A tyrosine on one helix, with leucines nearby and loops alongside, was the landmark of this site. It belonged to the target, an OmpA-like domain-containing protein from Alphaproteobacteria, and the binder was an antibody Fv. All structures and shifts in binding described here were computed, not measured.

Target sequence: MRVNFAFDSAAIALDQKPALRQLCRIMEEMDIKLVRVIGHTDAVGGAAYNQQLSMLRAKEVTRFFADECHIALERLEAVGVGEQFLLNSGNPKADENRRVEFQAVS

Starting design: VH: QVQLVQSGAEVKKPGSSVKVSCKASGYSLKLYVSHWVRQAPGQGLEWIGWIFSRLGTTEYNEKFKGKATITADESTNTAYMELSSLRSEDTAVYYCARGDGDKALAYWGQGTLVTVSS VL: DIQMTQSPSTLSASVGDRVTITCRSSQSLDDDDDNDFFEWYQQKPGKAPKLLIYKVSSLESGVPARFSGSGSGTEFTLTISSLQPDDFATYYCFQLDDTKYTFGQGTKVEVK

Predicted complex (target, then binder):
């Protein structure tokens, strides 16, 4: 499952929020103890900037889970990886690279 | 709805400074890049720079380094651009803008005319 | 820094004409022209610019289908297939290189 982001933004779009709420329900139903929230960028811009932006994206999703879903912070781990792991490595500038992904760590 | 409302027109003397504001509504300014663009009378568009305030990151067109300073205030959801040591050639309309999706300058403020004359 | 040169600087045309505006960069953009960060803007006197085309060839919502964009490398074009009265305006290309943006100098499309 992925949450996509606009260029140069860390804001969660309104149309993405229902999917995030559904993930909150899945975490409760499956008793997932830790979810890693992994932020990504496309290859546009500098590596240092993209590292910071990817972490901010992960943190904004983490804040959404804490604030709107009441998920305990110890169940969430935000990680920013910048442009290091492109979803579409054949098209490094593609919008699908600008995303947050989730990893169940249990 | 996304709106960018800029401060009103300014008339300034050479050597002074001016600070133009851009109040954002309908979104949290701190999570987006905000751009500044200028247009001198009868001339083309020039990109001045951008700020991502939550990251504390700015970038400037080399032409405007030392002339323009871009800041933001998260508590008032407002971006600012200050021009120092004003000269007559700094007379222009100054715009703020924000991206949307894959678009760099999708939303524009109404523009602020800065006139520098003695 | 990248320089952007538009041609022509001024274009005289009649309603119904096919209009082509070219923007040439001083350095090549990356090889994927569909995902290059390259945009076209329209501006009418006294108004803020309006986005027409983004990512080289993608049409902004509400922009008529007579507008199209293409190009790669160092050369990009905006085409108006059949010029309408509303299309007399100034057009600017705009691109991103790393973290910095650059406008072309503009092309004024005016009544013949």
């Amino acid at each position: 499952m992925r949450v996509n982001f606009a260029f140069d933004s860390a804001a969660i779009a309104l149309d993405q929020k229902p999917a995030l709420r559904q993930l909150c329900r899945i975490m409760e139903e499956m008793d997932i103890k830790l979810v890693r929230v992994i932020g990504h960028t496309d290859a546009v811009g500098g590596a240092a900037y993209n590292q910071q932006l990817s972490m901010l994206r992960a943190k904004e999703v983490t804040r959404f889970f804490a604030d709107e879903c009441h998920i305990a912070l110890e169940r969430l781990e935000a990680v920013g990886v910048g442009e290091q792991f492109l979803l579409n490595s054949g098209n490094p500038k593609a919008d699908e690279n600008r995303r947050v992904e989730f990893q169940a760590v249990s | 709805q996304v709106q960018l409302v800029q401060s009103g027109a300014e008339v300034k003397k050479p050597g002074s400074s001016v600070k133009v504001s851009c109040k954002a509504s309908g979104y949290s300014l701190k999570l987006y890049v905000s751009h500044w663009v200028r247009q001198a009378p009868g001339q083309g568009l020039e990109w001045i720079g951008w700020i991502f305030s939550r990251l504390g990151t700015t970038e400037y067109n080399e032409k405007f380094k030392g002339k323009a300073t871009i800041t933001a205030d998260e508590s008032t959801n407002t971006a600012y651009m200050e021009l120092s040591s004003l000269r007559s050639e700094d007379t222009a309309v100054y715009y703020c803008a924000r991206g949307d999706g894959d678009k760099a300058l999708a939303y524009w403020g109404q523009g602020t005319l800065v006139t520098v004359s003695s | 820094d990248i320089q952007m040169t538009q041609s022509p600087s001024t274009l005289s045309a009649s309603v119904g004409d096919r209009v082509t505006i070219t923007c040439r960069s001083s350095q090549s953009l990356d090889d994927d022209d569909d995902n290059d960060f390259f945009e076209w803007y329209q501006q009418k006197p006294g108004k803020a610019p309006k986005l027409l085309i983004y990512k080289v060839s993608s049409l902004e919502s509400g922009v008529p289908a007579r507008f199209s964009g293409s190009g790669s490398g160092t050369e990009f074009t905006l085409t108006i297939s059949s010029l309408q009265p509303d299309d007399f305006a100034t057009y600017y290309c705009f691109q991103l290189d790393d973290t910095k943006y650059t406008f072309g100098q503009g092309t004024k499309v005016e009544v013949k």

Numbering runs sequentially along each chain. Antibody residues are marked heavy or light, and all others are the target's. At the start, the second heavy-chain binding loop covered Tyr49, Leu53 and Leu56. Heavy Leu31, Val33 and Gly101 made backbone hydrogen bonds to Ala10, Asp8 and Phe7, while light-chain aspartates paired with Lys93. Each mutant was built on the best design so far, and its changes were kept only if it improved on that design.

Light aspartate 98 to serine, set against the starting design, was a predicted tie. The aspartate only grazed Val44, Gly45 and Gly46, and serine still brushed the glycines, so there seemed little to lose.

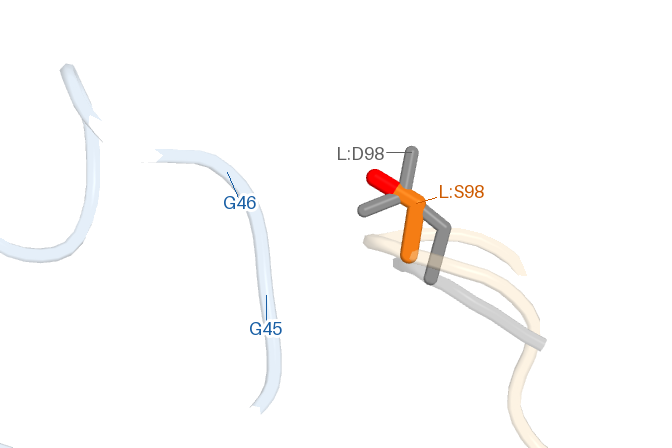
Light aspartate 98 to serine near Gly45 and Gly46, with the old side chain gray, the new one orange and the target blue. Throughout, dashed lines are the polar contacts of just the one model drawn; the discussion ignores those that don't recur across predictions.

With heavy tyrosine 32 to leucine, light asparagine 35 to arginine, light phenylalanine 37 to lysine and light aspartate 98 to glycine, predicted binding was far poorer. The mutant could not be placed reliably. Light Phe37 had rested against Phe7 and light Asn35 against Lys93, so positive charges may have suited neither spot.

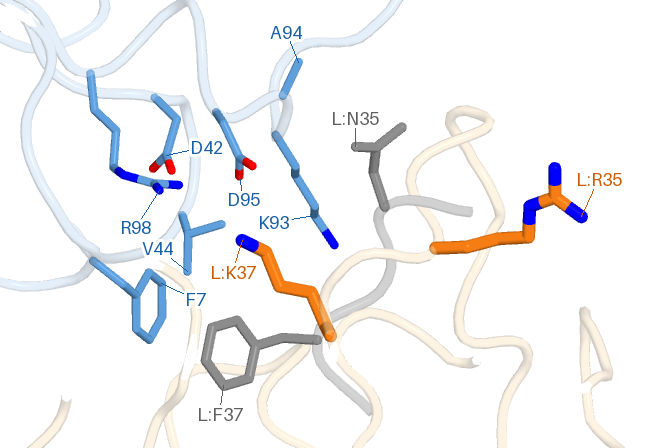
Light phenylalanine 37 to lysine and asparagine 35 to arginine, with Phe7, Lys93 and Arg98.

The mutant combining heavy lysine 103 to serine, light aspartate 34 to proline and light asparagine 35 to aspartate was predicted to bind better. Light Pro34 gained contact with Asn91, and light Asp35 kept the hydrogen bond to Asn91 and the contact with Lys93. Heavy position 103 had no steady partner before or after. All three changes were carried forward, with the credit undivided.

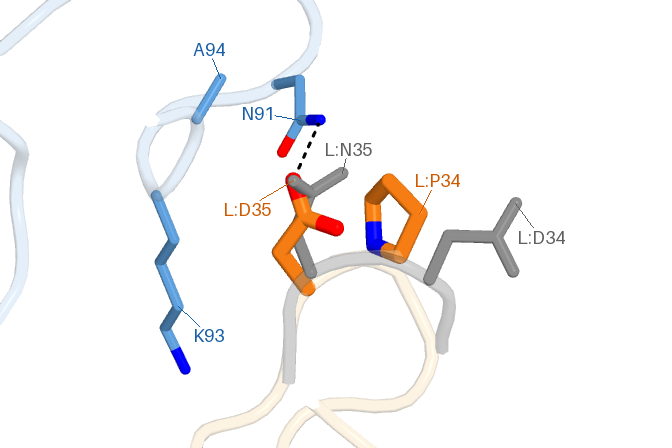
Light asparagine 35 to aspartate and aspartate 34 to proline beside Asn91 and Lys93.

For heavy tyrosine 32 to lysine, heavy arginine 54 to phenylalanine, heavy threonine 57 to histidine and light aspartate 33 to leucine, the computed call was sharply down. No dependable complex emerged. Phenylalanine could not replace the salt bridge from heavy Arg54 to Glu60, one possible cause among several.

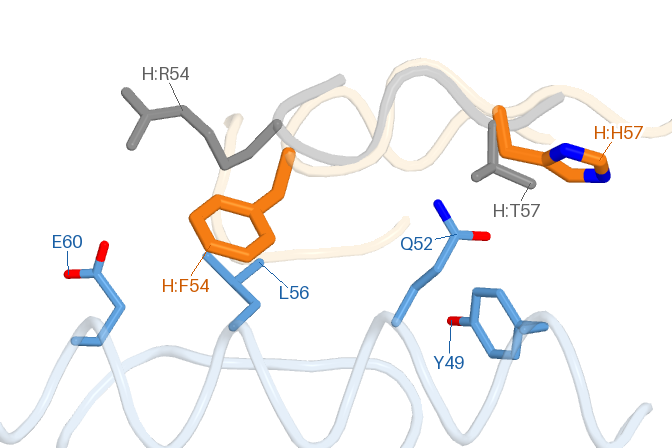
Heavy arginine 54 to phenylalanine and threonine 57 to histidine, overlaid on the earlier pose near Tyr49, Leu56 and Glu60.

Heavy valine 33 to phenylalanine, heavy glycine 101 to aspartate, light phenylalanine 37 to serine and light aspartate 98 to asparagine came out far behind in the prediction. The binding position was again uncertain. Larger side chains may have crowded the backbone bonds to Asp8 and Phe7, and serine removed a ring that had lain against Phe7.

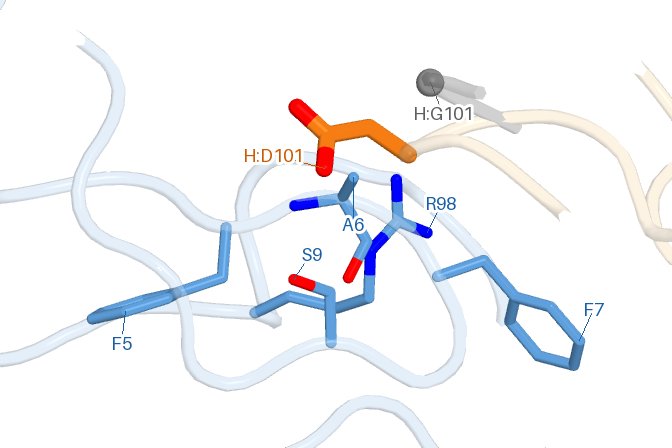
Heavy glycine 101 to aspartate, overlaid on the earlier pose near Phe7, Ser9 and Arg98.

Heavy tyrosine 32 to histidine had the predicted advantage over the best design so far. Histidine kept the contacts with Ser9 and Ala11 and added a hydrogen bond to Ser9, while heavy Leu31 lost a backbone bond to that serine. A smaller ring with polar nitrogens apparently suited this loop, and it was kept.

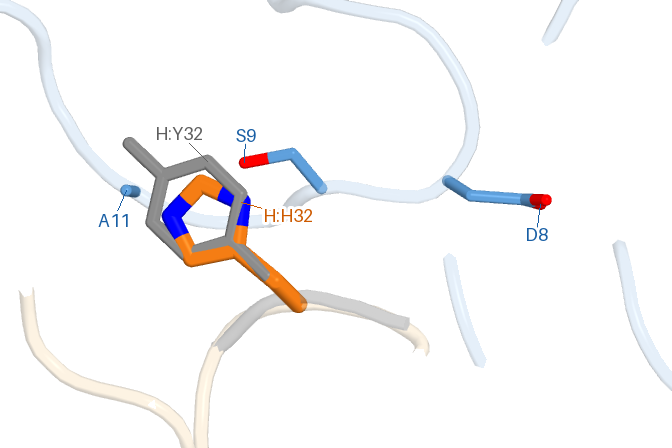
Heavy tyrosine 32 to histidine beside Asp8, Ser9 and Ala11.

With heavy leucine 31 to isoleucine, heavy valine 33 to methionine, heavy arginine 54 to lysine and light aspartate 35 to phenylalanine, binding was expected to be poorer. Heavy Ile31 kept the old contacts and heavy Met33 reached Tyr49. However, the shorter heavy Lys54 lost the Glu60 salt bridge while remaining near positive Arg63. Light Phe35 gave up the hydrogen bond to Asn91 for a backbone bond to Lys93. Either loss could have contributed.

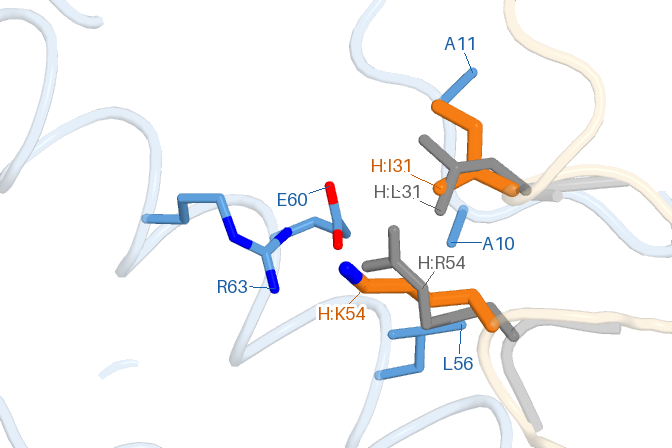
Heavy leucine 31 to isoleucine and arginine 54 to lysine, with Ala10, Glu60 and Arg63.

The mutant with heavy aspartate 102 to tryptophan, heavy serine 103 to tyrosine, light aspartate 35 to isoleucine and light aspartate 98 to asparagine bound far worse in the model. The tryptophan lay along Lys93, Ala94 and Asp95 and hydrogen-bonded to Asp95, and light Asn98 bonded to the Gly46 backbone. These gains apparently did not repay losing the salt bridge to Arg98 and the hydrogen bond to Asn91.

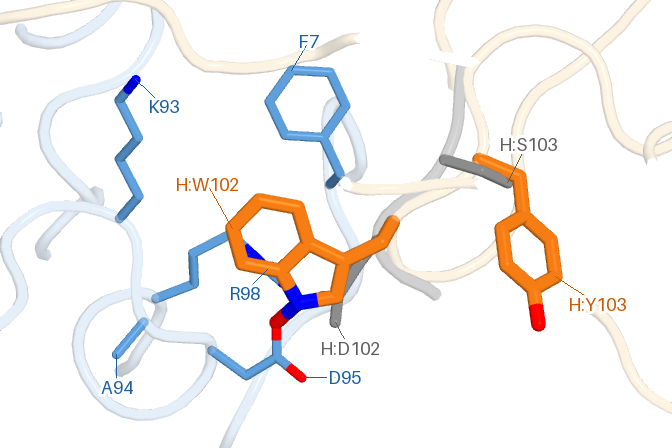
Heavy aspartate 102 to tryptophan and serine 103 to tyrosine, with Phe7, Asp95 and Arg98.

For heavy serine 103 to lysine, the call was that predicted binding went down. Serine had skimmed Phe7, whereas lysine found no steady partner. Elsewhere, hydrophobic contacts grew and light Tyr101 lost a hydrogen bond to Asp8. The effect was probably indirect, but this reversal suggested that serine had contributed to the earlier three-change gain.

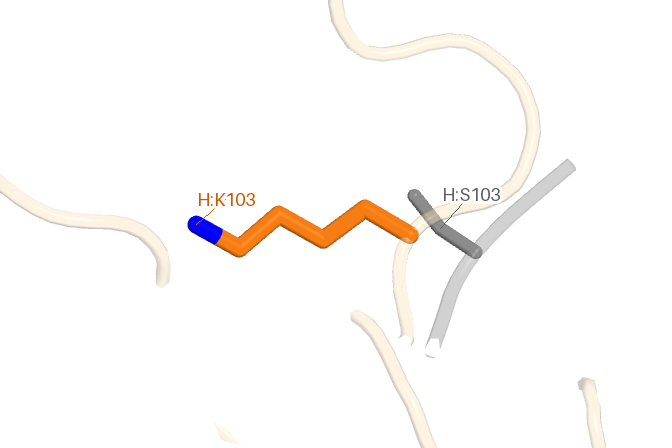
Heavy serine 103 to lysine, with no target residue close enough to draw.

Heavy lysine 30 to glutamate came out level in the prediction. Neither side chain steadily touched the target, which probably explains why reversing the charge mattered so little.

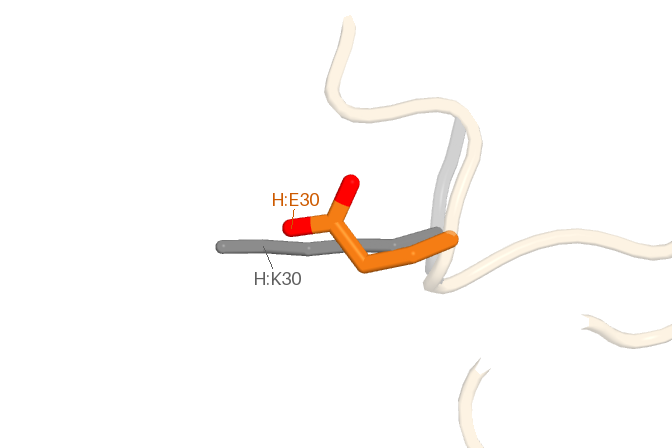
Heavy lysine 30 to glutamate, with no target residue within drawing range.

Heavy leucine 31 to isoleucine, on its own, left the predicted advantage with the best design so far. Both residues bonded to the Ala10 backbone and touched Ala10, Ala11 and Glu60, so the contacts did not explain the loss. Branching nearer the backbone may have fitted less well.

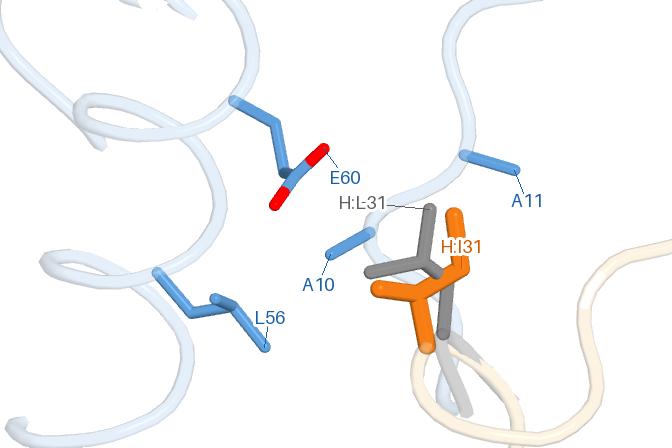
Heavy leucine 31 to isoleucine among Ala10, Ala11, Leu56 and Glu60.

With heavy leucine 55 to phenylalanine, binding was expected to be much poorer. The ring met the same Tyr49, Gln52, Leu53 and Leu56, but heavy His32 lost its close fit against Ser9, even as light Leu96 gained contact with Phe7. Extra bulk against the helix may have nudged the antibody out of place.

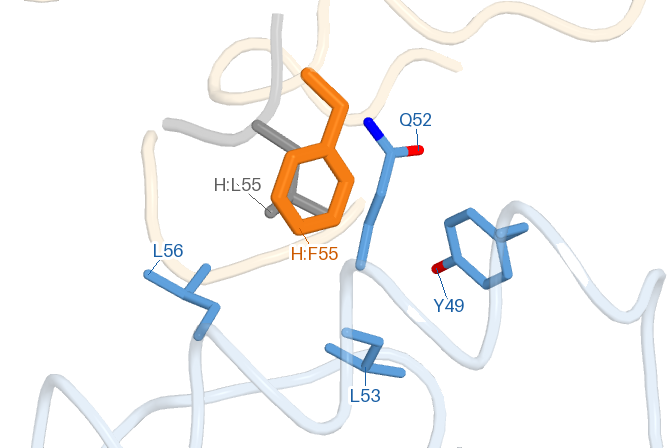
Heavy leucine 55 to phenylalanine against Tyr49, Gln52, Leu53 and Leu56.

The heavy phenylalanine 52 to methionine mutant bound far worse in the model, with no trustworthy placement. The ring had sat against Tyr49, Leu53 and Leu56. Methionine is also hydrophobic, so the patch seemed to need a flat, rigid shape as well.

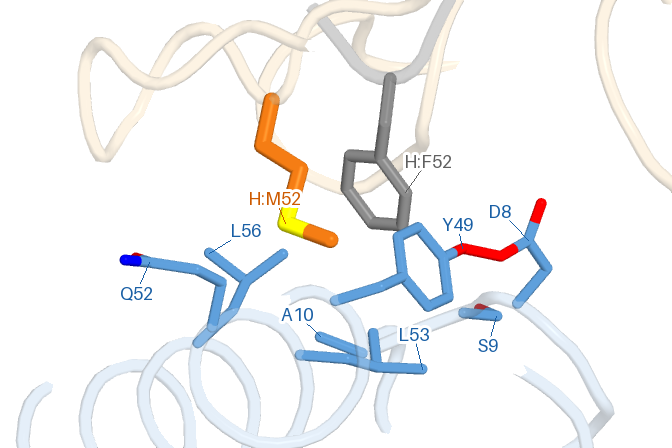
Heavy phenylalanine 52 to methionine near Ser9, Tyr49, Leu53 and Leu56.

For heavy aspartate 102 to isoleucine, light aspartate 31 to tyrosine and light aspartate 33 to serine, the computed call was steeply down. The isoleucine only grazed Phe7 and Asp95, and neither new light residue held a contact. Light Lys55 gained a salt bridge to Asp95, but the bridge to Arg98 was gone. That loss, along with less negative charge near Lys93, was a plausible cause.

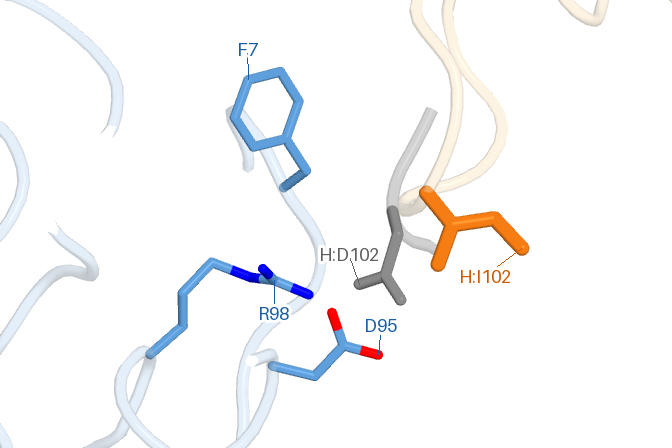
Heavy aspartate 102 to isoleucine, with Phe7, Asp95 and Arg98.

Light aspartate 35 to asparagine was predicted to come out level. Asparagine still hydrogen-bonded to Asn91 and touched Lys93, now with Ala94 too. The charge therefore seemed dispensable, and probably had not driven the earlier gain.

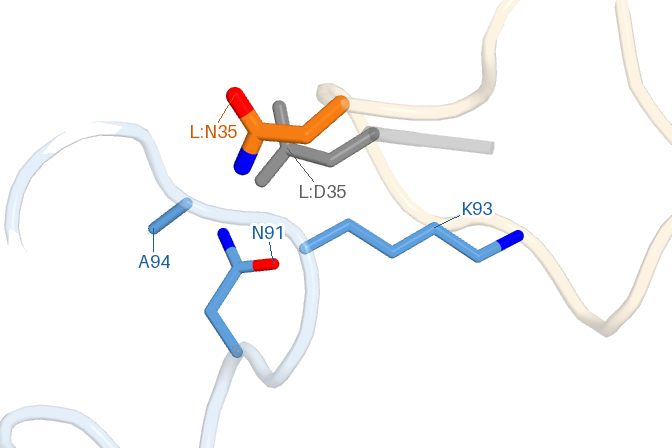
Light aspartate 35 to asparagine beside Asn91, Lys93 and Ala94.

Against heavy valine 33 to asparagine, light lysine 55 to glutamate and light aspartate 98 to tyrosine, the best design so far held a large predicted advantage. Heavy Asn33 added a hydrogen bond to Asp8, light Glu55 removed a like-charge encounter with Arg98, and light Tyr98 settled against Gly46. Each looked helpful locally, but the antibody shifted on the target, perhaps spoiling the overall fit.

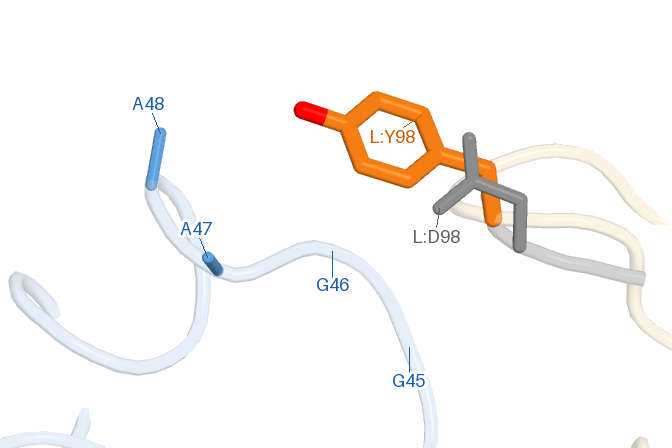
Light aspartate 98 to tyrosine near Gly45, Gly46, Ala47 and Ala48.

With heavy leucine 31 to phenylalanine, heavy histidine 32 to tyrosine and light aspartate 35 to asparagine, binding was expected to be comparable. The side-chain hydrogen bonds to Ser9 and Asn91 disappeared and some helix contacts loosened. Heavy Phe31 gained a backbone bond to Ser9, and the light chain added bonds to Lys93 and Gly46, so gains and losses may have cancelled.

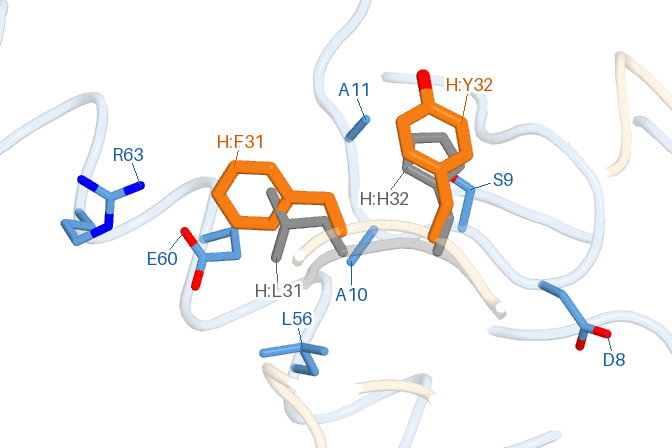
Heavy leucine 31 to phenylalanine and histidine 32 to tyrosine, with Ser9, Ala10, Ala11 and Glu60.

The mutant with heavy serine 28 to alanine, heavy threonine 57 to isoleucine, heavy alanine 104 to valine and light serine 58 to arginine was predicted to bind better. Heavy Ile57 pressed against Tyr49, which threonine had only brushed, and heavy Val104 newly reached Phe7. The other two stayed clear of the target. Heavy Leu55 lost Tyr49, and light Tyr101 lost its bond to Asp8. Covering the aromatic rings plausibly helped, though no change was isolated, and all four were kept.

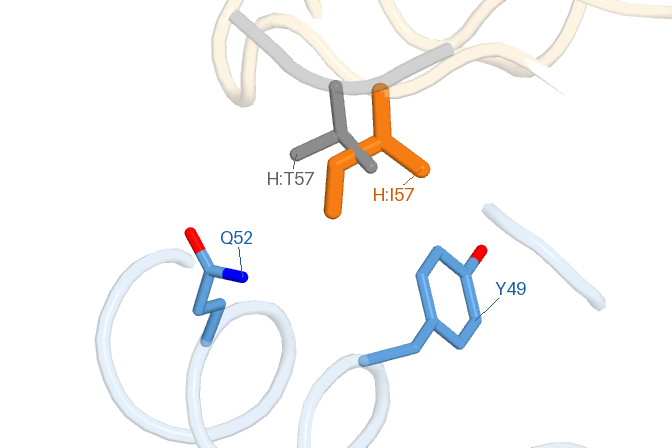
Heavy threonine 57 to isoleucine beside Tyr49 and Gln52.

That mutant was the best design overall, with a confidently modelled interface and far better predicted binding than the start. It carried heavy Ala28, His32, Ile57, Ser103 and Val104, and light Pro34, Asp35 and Arg58.

Final design: VH: QVQLVQSGAEVKKPGSSVKVSCKASGYALKLHVSHWVRQAPGQGLEWIGWIFSRLGITEYNEKFKGKATITADESTNTAYMELSSLRSEDTAVYYCARGDGDSVLAYWGQGTLVTVSS VL: DIQMTQSPSTLSASVGDRVTITCRSSQSLDDDDPDDFFEWYQQKPGKAPKLLIYKVSRLESGVPARFSGSGSGTEFTLTISSLQPDDFATYYCFQLDDTKYTFGQGTKVEVK

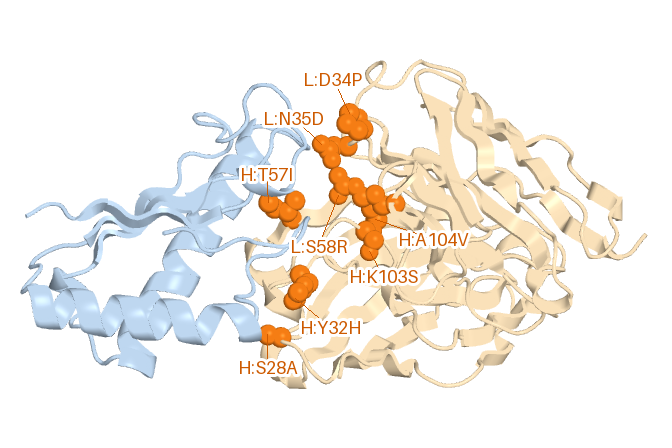
The final complex, with the target pale blue, the antibody pale orange and side chains that differ from the start as orange spheres.

The predictions favored a closely fitted hydrophobic surface over Tyr49, Leu53 and Leu56: an aromatic ring at heavy 52, leucine at heavy 55 and probably isoleucine at heavy 57. Along the loop from Phe7 to Ala11, they favored backbone pairing through heavy Leu31, Val33 and Gly101, with histidine at heavy 32 bonding to Ser9. Serine was preferred to lysine at heavy 103.

On evidence from combined changes, they also favored light Phe37 and heavy Val104 against Phe7, heavy Arg54 opposite Glu60 and heavy Asp102 opposite Arg98. Light 35 accepted aspartate or asparagine beside Asn91, while light Asp36 paired with Lys93 but was never varied. The changes to avoid were methionine at heavy 52, a ring at heavy 55, isoleucine at heavy 31 and, less certainly, trading the heavy-chain salt bridges for hydrophobic bulk.